A serine near the end of a helix lay at the heart of the site on the excisionase of Pseudoalteromonas ulvae, where both chains of an antibody Fv converged. All structures and changes in binding described here were computed, and none was measured.

Target sequence: MKMDALNISTPLLNEILDNLVRTRVESLPKSETLPKRVYCEHYQTTAEAIRKRLSTGVWQMGVHVLKVDGAGEFIDLRAVDAWVRKQGKSCHAA

Starting Fv: VH: QVQLQQSDAELVKPGASVKISCKASGYDSDADATHWAKQKPEQGLEWIGYIFPDDGTTKYNEKFKGKATLTADKSSSTAYMQLNSLTSEDSAVYFCKRDWESHWGQGTTLTVSS VL: DIQMTQSPASLSVSVGETVTITCRASENIERYLAWYQQKQGKSPQLLVYAASNLEDGVPSRFSGSGSGTQYSLKINSLQSEDFGSYYCQHRDNKGITFGGGTRLEIK

Structure prediction before any mutation:
Amino acid sequence: MKMDALNISTPLLNEILDNLVRTRVESLPKSETLPKRVYCEHYQTTAEAIRKRLSTGVWQMGVHVLKVDGAGEFIDLRAVDAWVRKQGKSCHAA
Amino acid sequence: QVQLQQSDAELVKPGASVKISCKASGYDSDADATHWAKQKPEQGLEWIGYIFPDDGTTKYNEKFKGKATLTADKSSSTAYMQLNSLTSEDSAVYFCKRDWESHWGQGTTLTVSS
Amino acid sequence: DIQMTQSPASLSVSVGETVTITCRASENIERYLAWYQQKQGKSPQLLVYAASNLEDGVPSRFSGSGSGTQYSLKINSLQSEDFGSYYCQHRDNKGITFGGGTRLEIK
């Protein structure tokens, strides 16, 4: 792309910015988590449903659900995404 | 904190049936399954199955299908395991546990003796 | 079904020694593995979950590691209260499998 010969349009500038942001995000640790309550609200599920998944071994404590001292329980979205792809079902409405 | 109290030791004859109970007290969730395990003297643990007290959903280790029957009474917070057609191979300590917080009962010793 | 092969079956050691117990799965179990301690006459107690997470209240001399099919429990500087039996456990949506156990005895 030749910057000298062109008036840089807003869509092109946005594409360049998107690529720069994507590159920075990809260099960060790929860990996304939500507090369990927030996960339940966003994915239209319940704490009881999550407890049943843990109790049946469908989800694993320390993998899909993380205990954090003083902060409670969090859902590891990467682990849930991996689980969904493995099952052929969507659990988190993505 | 959940506490699990199991029924007393049993001495029974071959061919009989027995029903072992596991009563939960303290913090308790209907969504938390009650699991059962078998441990023969000086041997390892075997998983028998689980039951959810809220809807009665069960899953069994294939080895124990037909041997064990799991039931629950939600109103009394008590889970039950019935063992049928007892033989000396069923002599063991049987444990219940509430699963995701790893709370175990004290164990129930079953002795099958002629 | 997944089989768990635990070794050694028994071990005689002295207080202060370091012990490693291993558990091998018949297929990749994706770190879905726990370690339990059982003292004689007592029910099992959880030590480690998800291969390497220490349960609350477990001394830091215990550590779990491993991935794929190979997992280990390490006990540094053994104490007198650590003698007993140890079991690995795998668990998934199909059920629970225990290793054969390791009896840890005082030398």
């Amino acid at each position: 792309m030749k910057m000298d010969a062109l008036n840089i349009s807003t869509p092109l500038l946005n594409e360049i910015l998107d690529n720069l942001v994507r590159t920075r995000v990809e260099s960060l640790p790929k860990s996304e988590t939500l507090p369990k309550r927030v996960y339940c609200e966003h994915y239209q599920t319940t704490a009881e449903a999550i407890r049943k998944r843990l109790s049946t071994g469908v989800w694993q404590m320390g993998v899909h659900v993380l205990k954090v001292d003083g902060a409670g329980e969090f859902i590891d979205l990467r682990a849930v995404d991996a689980w969904v792809r493995k099952q052929g079902k969507s659990c988190h409405a993505a | 904190q959940v506490q699990l109290q199991q029924s007393d030791a049993e001495l029974v004859k071959p061919g009989a049936s027995v029903k072992i109970s596991c009563k939960a007290s303290g913090y308790d969730s209907d969504a938390d399954a009650t699991h059962w395990a078998k441990q023969k003297p000086e041997q390892g643990l075997e998983w028998i199955g689980y039951i959810f007290p809220d809807d009665g959903t069960t899953k069994y280790n294939e080895k124990f299908k037909g041997k064990a029957t799991l039931t629950a009474d939600k109103s009394s917070s008590t889970a039950y395991m019935q063992l049928n057609s007892l033989t000396s191979e069923d002599s063991a300590v049987y444990f219940c546990k509430r699963d995701w917080e790893s709370h175990w009962g004290q164990g129930t010793t079953l002795t099958v003796s002629s | 079904d997944i089989q768990m092969t635990q070794s050694p079956a028994s071990l005689s050691v002295s207080v202060g020694e370091t012990v490693t117990i291993t558990c091998r799965a018949s297929e990749n179990i994706e770190r879905y593995l726990a370690w339990y301690q059982q003292k004689q006459g007592k029910s099992p107690q959880l030590l480690v979950y998800a291969a390497s997470n220490l349960e609350d209240g477990v001394p830091s001399r215990f550590s779990g590691s491993g991935s794929g099919t190979q997992y280990s429990l390490k006990i540094n500087s053994l104490q007198s209260e650590d003698f007993g039996s140890y079991y690995c456990q795998h668990r998934d949506n199909k059920g629970i499998t225990f290793g054969g156990g390791t009896r840890l005895e005082i030398k």

Numbering runs sequentially along each chain, following no antibody scheme. H: and L: mark the binder's heavy and light chains, and target residues carry no prefix.

Initially that serine, Ser55, formed hydrogen bonds with H:Ala33, H:His35 and L:Arg91. The heavy chain covered its helix, including Arg51, Lys52 and Thr56, while the light chain followed the loop from Gly57 to Val63 and reached Lys67 and Lys86. Each step altered the parent, the best design up to that point.

## Step 1: L:Y32R/L:R91K

The L:Y32R/L:R91K variant's predicted affinity probably stayed level with the parent's, so the parent remained. L:Arg32 exchanged the tyrosine's contact with Val63 for hydrogen bonds to the backbone of Gly57 and Val58. L:Lys91 no longer bonded to Ser55, and L:Asn93 let go of the loop, so gains and losses may have cancelled.

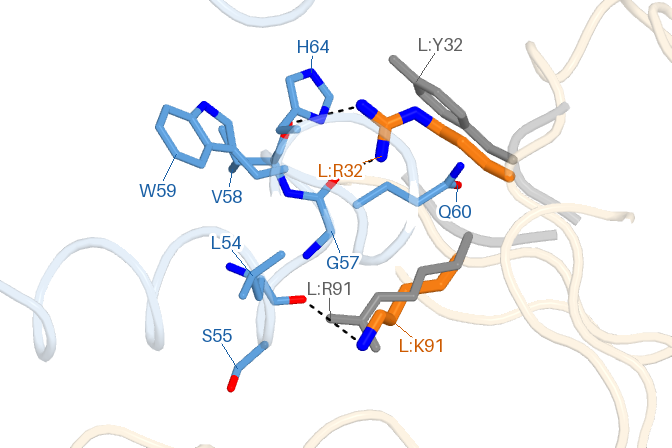
L:Y32R/L:R91K beside Leu54, Gly57 and Gln60, with old side chains gray, new ones orange and target residues blue. Dashes in these pictures mark polar contacts in a single prediction; the discussion ignores those that don't recur across predictions.

## Step 2: H:D99Y/L:E30K

In the model, H:D99Y/L:E30K probably left the Fv binding about as tightly, and was not kept. H:Tyr99 touched Leu54 as well as Ser55, whereas L:Lys30 turned a salt bridge with Lys86 into a meeting of like charges. Bridges to Lys52 and Lys67 also disappeared, leaving the level result poorly explained.

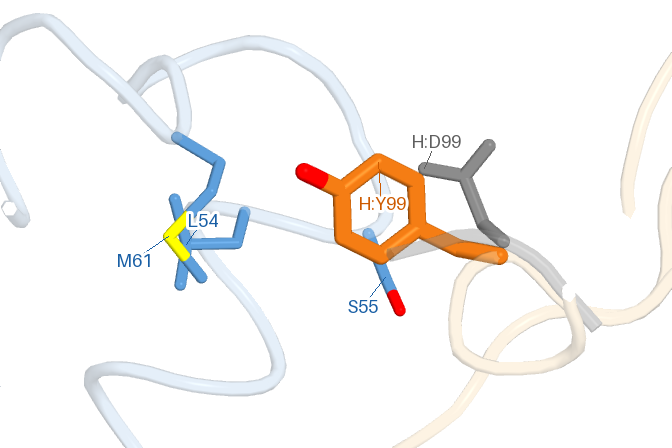
H:D99Y beside Leu54, Ser55 and Met61.

## Step 3: H:A31Q/H:W100D

With H:A31Q/H:W100D, predicted binding went down. H:Ala31 had rested against Glu48, Arg51 and Lys52, and H:Trp100 against Arg51, Leu54 and Met61. The variant could not be placed reliably, but a small charged aspartate would be a poor substitute for an indole on hydrophobic side chains.

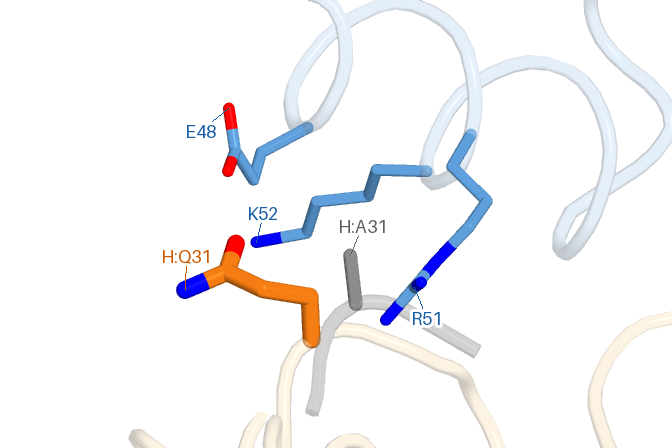
H:A31Q beside Glu48, Arg51 and Lys52.

## Step 4: H:S29D/L:E55A

The H:S29D/L:E55A variant's computed affinity probably rose above the parent's, and it became the new parent. In CDR-H1, H:Asp29 replaced serine's hydrogen bonds to Glu48 and Arg51 with a salt bridge to Arg51. L:Ala55 gave up the bridge to Lys67, but L:Asp56 took it over, perhaps making that loss cheap.

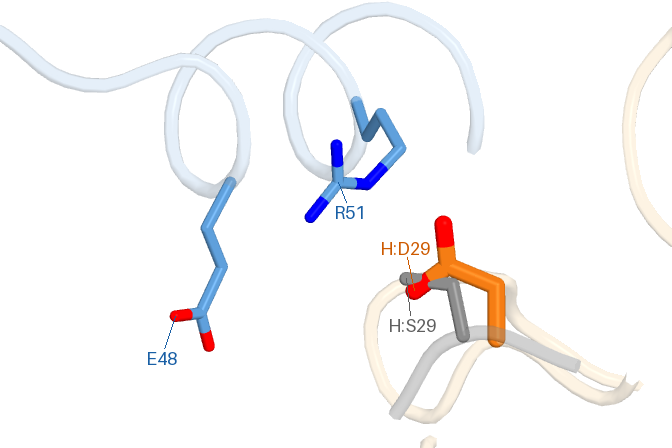
H:S29D beside Glu48 and Arg51.

## Step 5: H:D29F/L:D56N

H:D29F/L:D56N was predicted to leave the Fv binding far less tightly. The swaps removed the carboxylates paired with Arg51 and Lys67, and no trustworthy complex emerged. Any relief of the repulsion between L:Asp56 and Asp69 was apparently outweighed.

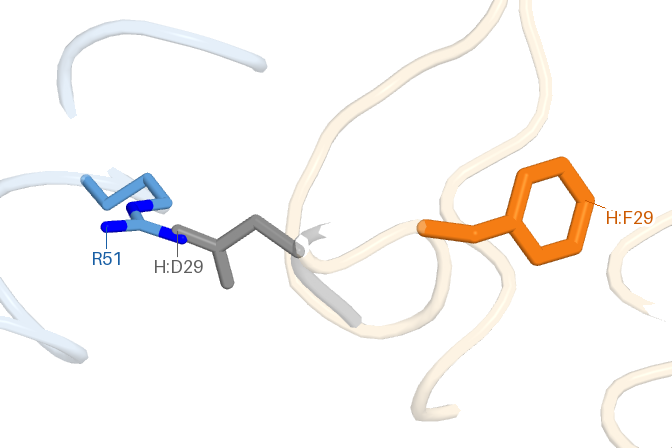
H:D29F beside Arg51.

## Step 6: L:N93G/L:K94N

For L:N93G/L:K94N, modelled binding went up, and both CDR-L3 swaps were carried forward. L:Asn93 had leaned on Val58, whereas L:Gly93 made a main-chain hydrogen bond with the Gly57 backbone. Neither residue at L:94 held a steady contact. Glycine's flexibility may have helped, as may shedding a positive charge against a lysine-rich site.

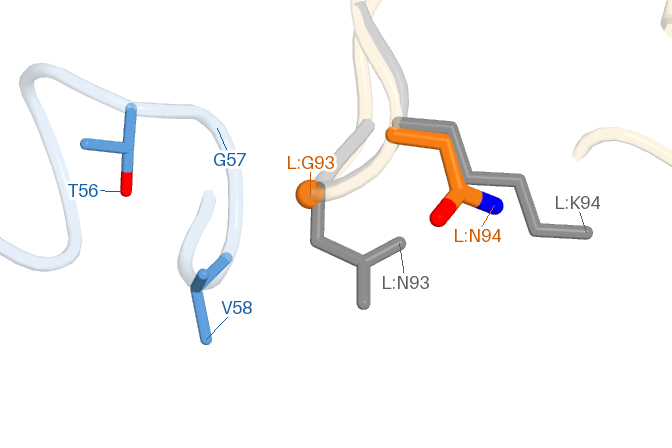
L:N93G/L:K94N beside Thr56, Gly57 and Val58.

## Step 7: H:F52M/H:D55E

The expected affinity of H:F52M/H:D55E probably matched that of the parent, which was retained. Methionine covered Lys52 and Thr56 as phenylalanine had, and the longer H:Glu55 formed a salt bridge to Lys52, which the aspartate had only grazed. The added bridge brought the pair no evident advantage.

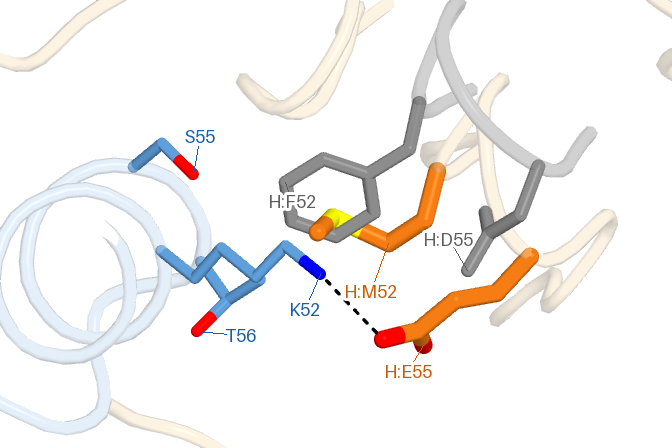
H:F52M/H:D55E beside Lys52, Ser55 and Thr56.

## Step 8: H:A33Y/H:D99K

By prediction, H:A33Y/H:D99K left the Fv binding much less tightly. The H:Ala33 backbone had bonded to Ser55, with H:Asp99 lying against the same serine. No dependable structure was obtained, though larger side chains could plausibly have crowded this close approach.

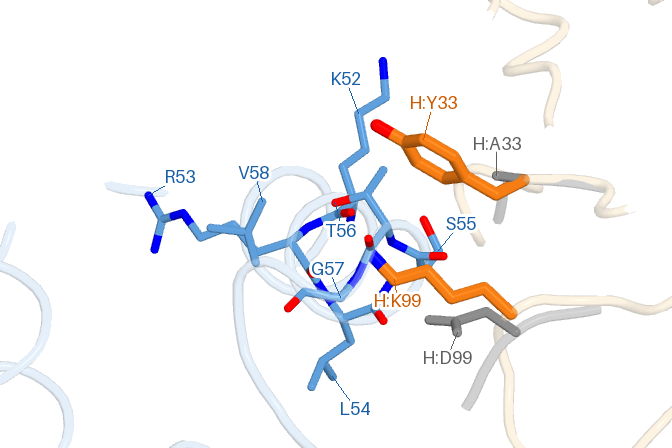
H:A33Y/H:D99K laid onto the parent's pose, around Leu54, Ser55 and Thr56.

## Step 9: H:A31V/L:R91T

Predicted binding went up with H:A31V/L:R91T, which became the parent. H:Val31 lost alanine's backbone bond to Ser55 but added Arg51 to its packing against Glu48 and Lys52. L:Thr91 bonded to the backbone of Thr56 instead of Leu54 and kept its own backbone bond to Gln60. H:Asp32 and H:Ala33 settled against Ser55, and L:Tyr32 gained a hydrogen bond to His64, suggesting a closer fit that neither swap could claim alone.

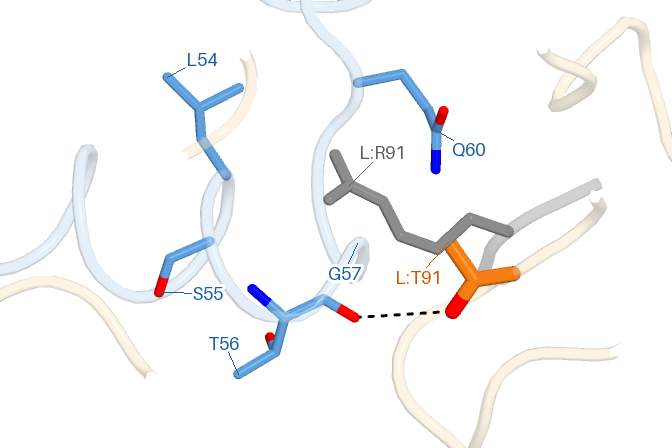
L:R91T beside Leu54, Thr56 and Gln60.

## Step 10: H:A33G/L:D92P

The H:A33G/L:D92P variant's modelled affinity probably sank far below the parent's, and its placement was uncertain. Glycine removed the methyl group beside Ser55. L:Asp92 had only brushed Gly57 and Val58, but proline may have distorted the backbone next to L:Thr91.

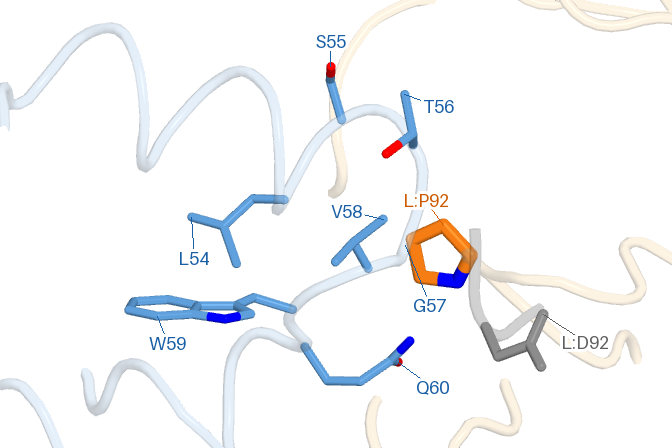
L:D92P laid onto the parent's pose, near Gly57, Val58 and Gln60.

## Step 11: H:D29Y/L:T91Y

In the computation, H:D29Y/L:T91Y probably left the Fv binding far less tightly. H:Tyr29 lay on Arg51 without the salt bridge, and L:Tyr91 lay on Thr56 and Gly57 without the hydrogen bond to Thr56. Aromatic bulk seemed a poor replacement for these polar pairings.

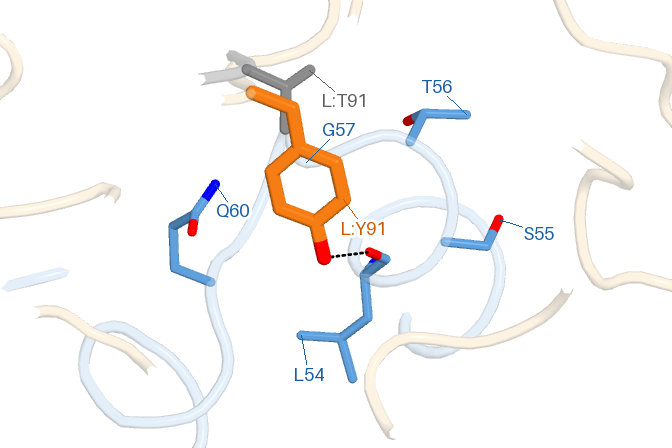
L:T91Y beside Thr56, Gly57 and Gln60.

## Step 12: H:Y50R/H:F52Y

With H:Y50R/H:F52Y, computed binding fell steeply. Both original CDR-H2 rings had covered Thr56, and H:Phe52 also met Lys52. Arginine may have brought unwelcome charge near that lysine, although the modelled complex was too uncertain to tell.

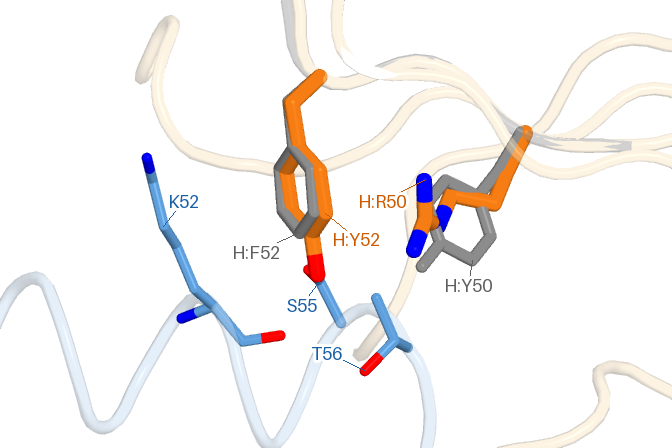
H:Y50R/H:F52Y laid onto the parent's pose, beside Lys52, Ser55 and Thr56.

## Step 13: H:Y50I/L:T91S

The predicted affinity of H:Y50I/L:T91S probably dropped far below the parent's. H:Ile50 still touched Thr56, but L:Ser91, despite its hydroxyl, lost the bond to that residue's backbone, and CDR-H1 lost packing on Lys52 and Ser55. Threonine's methyl group may have helped to orient the hydroxyl.

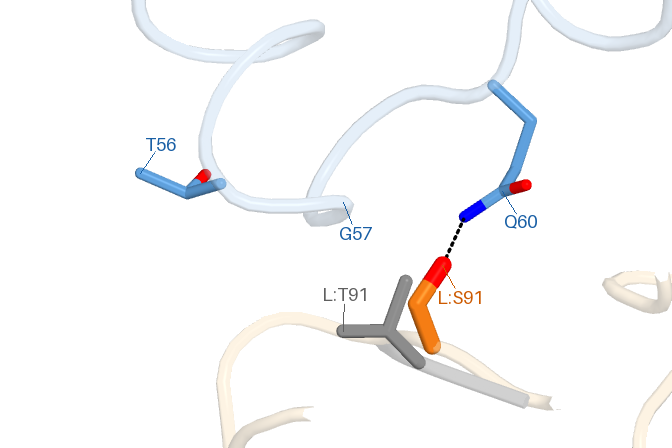
L:T91S beside Thr56, Gly57 and Gln60.

## Step 14: H:F52W/L:A50S

As modelled, H:F52W/L:A50S left the Fv binding much less tightly. Tryptophan preserved the contacts with Lys52 and Thr56, while L:Ser50 stayed on Gly62 and added a bond to the Met61 backbone. Only the packing of H:Ala33 on Ser55 was lost, which hardly explained so large a fall.

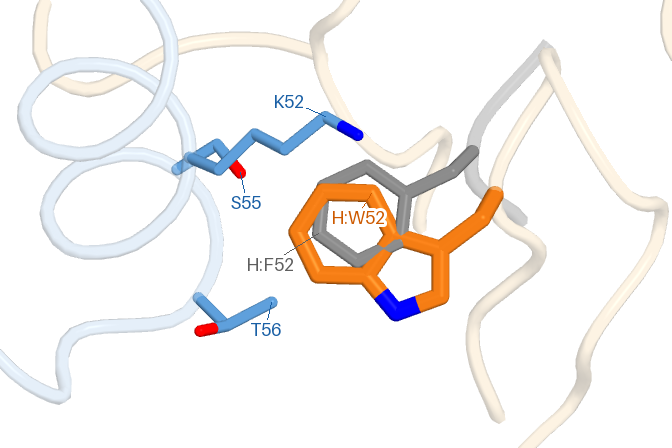
H:F52W beside Lys52, Ser55 and Thr56.

## Step 15: H:F52I/L:A50W

For H:F52I/L:A50W, expected binding went sharply down. Isoleucine retained Lys52 and Thr56, and L:Trp50 reached beyond Gly62 to Val63. Despite some gains elsewhere, L:Tyr49 left Gly62, H:Trp100 left Lys67 and L:Glu30 lost its bridge to Lys86, as if the indole had displaced its neighbours.

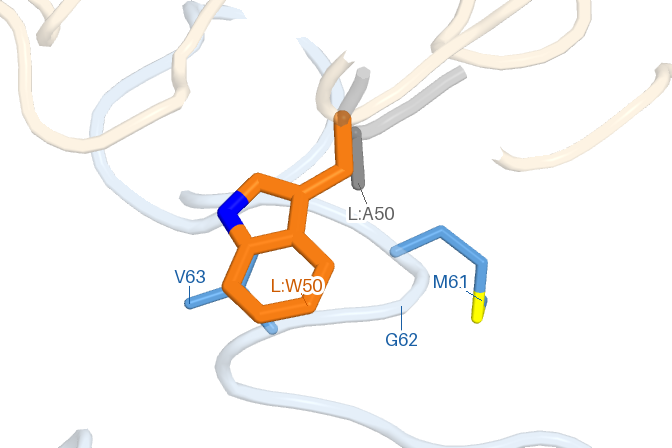
L:A50W beside Met61, Gly62 and Val63.

## Step 16: H:W100G/L:Y32T

The H:W100G/L:Y32T variant's computed affinity probably sank far below the parent's. Glycine abandoned tryptophan's contacts with Leu54, Met61 and Lys67, and L:Thr32 kept Gln60 and Val63 but fell short of His64. The bridges from H:Glu101 and L:Asp56 to Lys67 also broke, suggesting that one or both rings had supported the surrounding interface.

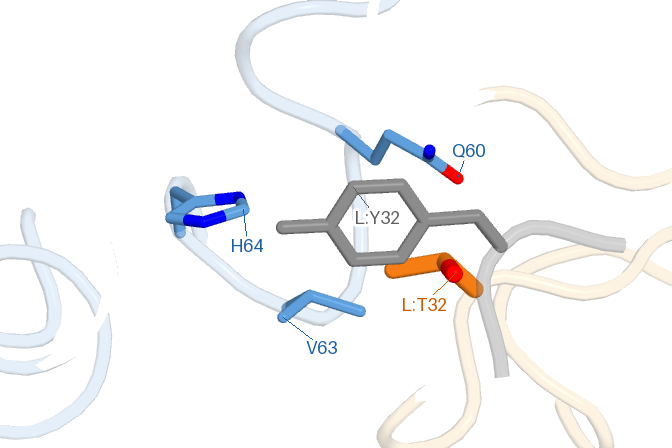
L:Y32T beside Gln60, Val63 and His64.

## Step 17: H:F52Y/L:E30A

H:F52Y/L:E30A was predicted to leave the Fv binding less tightly. H:Tyr52 held Lys52 but lost Thr56, as did the L:Thr91 hydroxyl, and L:Ala30 could not pair with Lys86. Either the disturbance at Thr56 or the missing salt bridge could have been responsible.

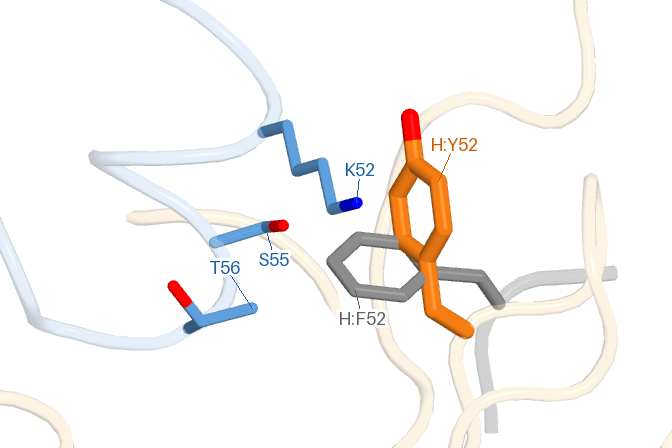
H:F52Y beside Lys52, Ser55 and Thr56.

## Step 18: H:A33S/L:G93Q

Modelled binding went down with H:A33S/L:G93Q. H:Ser33 traded alanine's packing on Ser55 for additional hydrogen bonds, while L:Gln93, like glycine, scarcely met the target. Bridges to Lys67 and the contact of L:Tyr32 with Val63 were lost, and the new bonds apparently did not compensate.

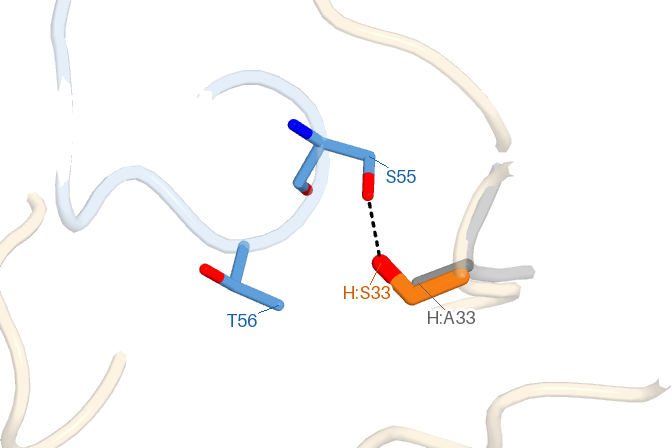
H:A33S beside Ser55 and Thr56.

## The resulting design

The best design was that of step 9, carrying H:S29D/H:A31V and L:E55A/L:R91T/L:N93G/L:K94N. Its predicted binding was far better than that of the starting Fv, with moderate confidence in the interface.

Final Fv: VH: QVQLQQSDAELVKPGASVKISCKASGYDDDVDATHWAKQKPEQGLEWIGYIFPDDGTTKYNEKFKGKATLTADKSSSTAYMQLNSLTSEDSAVYFCKRDWESHWGQGTTLTVSS VL: DIQMTQSPASLSVSVGETVTITCRASENIERYLAWYQQKQGKSPQLLVYAASNLADGVPSRFSGSGSGTQYSLKINSLQSEDFGSYYCQHTDGNGITFGGGTRLEIK

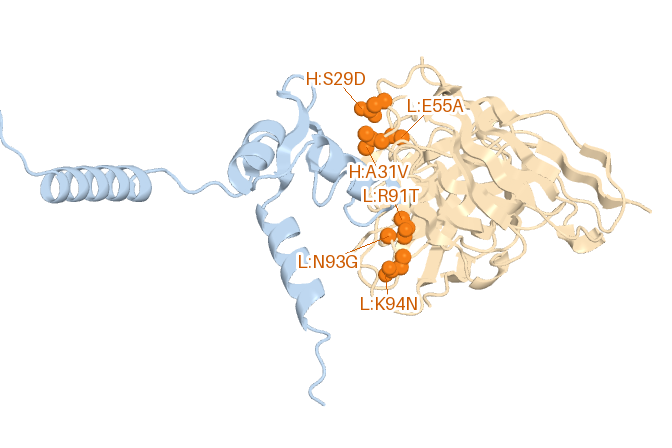
The final complex, with the target pale blue, the binder pale orange and side chains that differ from the start as orange spheres.

Because swaps came in pairs, preferences at single positions remained inferences. The predictions favored acidic residues facing the site's positive charges: H:Asp29 and H:Asp32 at Arg51, H:Asp54 and H:Asp55 at Lys52, H:Glu101 and L:Asp56 at Lys67, and L:Glu30 at Lys86. They favored compact side chains at close approaches, with H:Val31 on the helix, H:Ala33 at Ser55, L:Thr91 at the Thr56 backbone and L:Ala50 at Gly62. Broader packing came from H:Trp100, L:Tyr32, H:Tyr50 and H:Phe52, the last replaceable by methionine alongside H:D55E.

The predictions generally disfavored stripping those rings, leaving target charges unpaired, forcing bulk into the compact positions, or trimming H:Ala33 and L:Thr91 further. Extra hydrogen bonds did not appear to repay the loss of close packing around Ser55.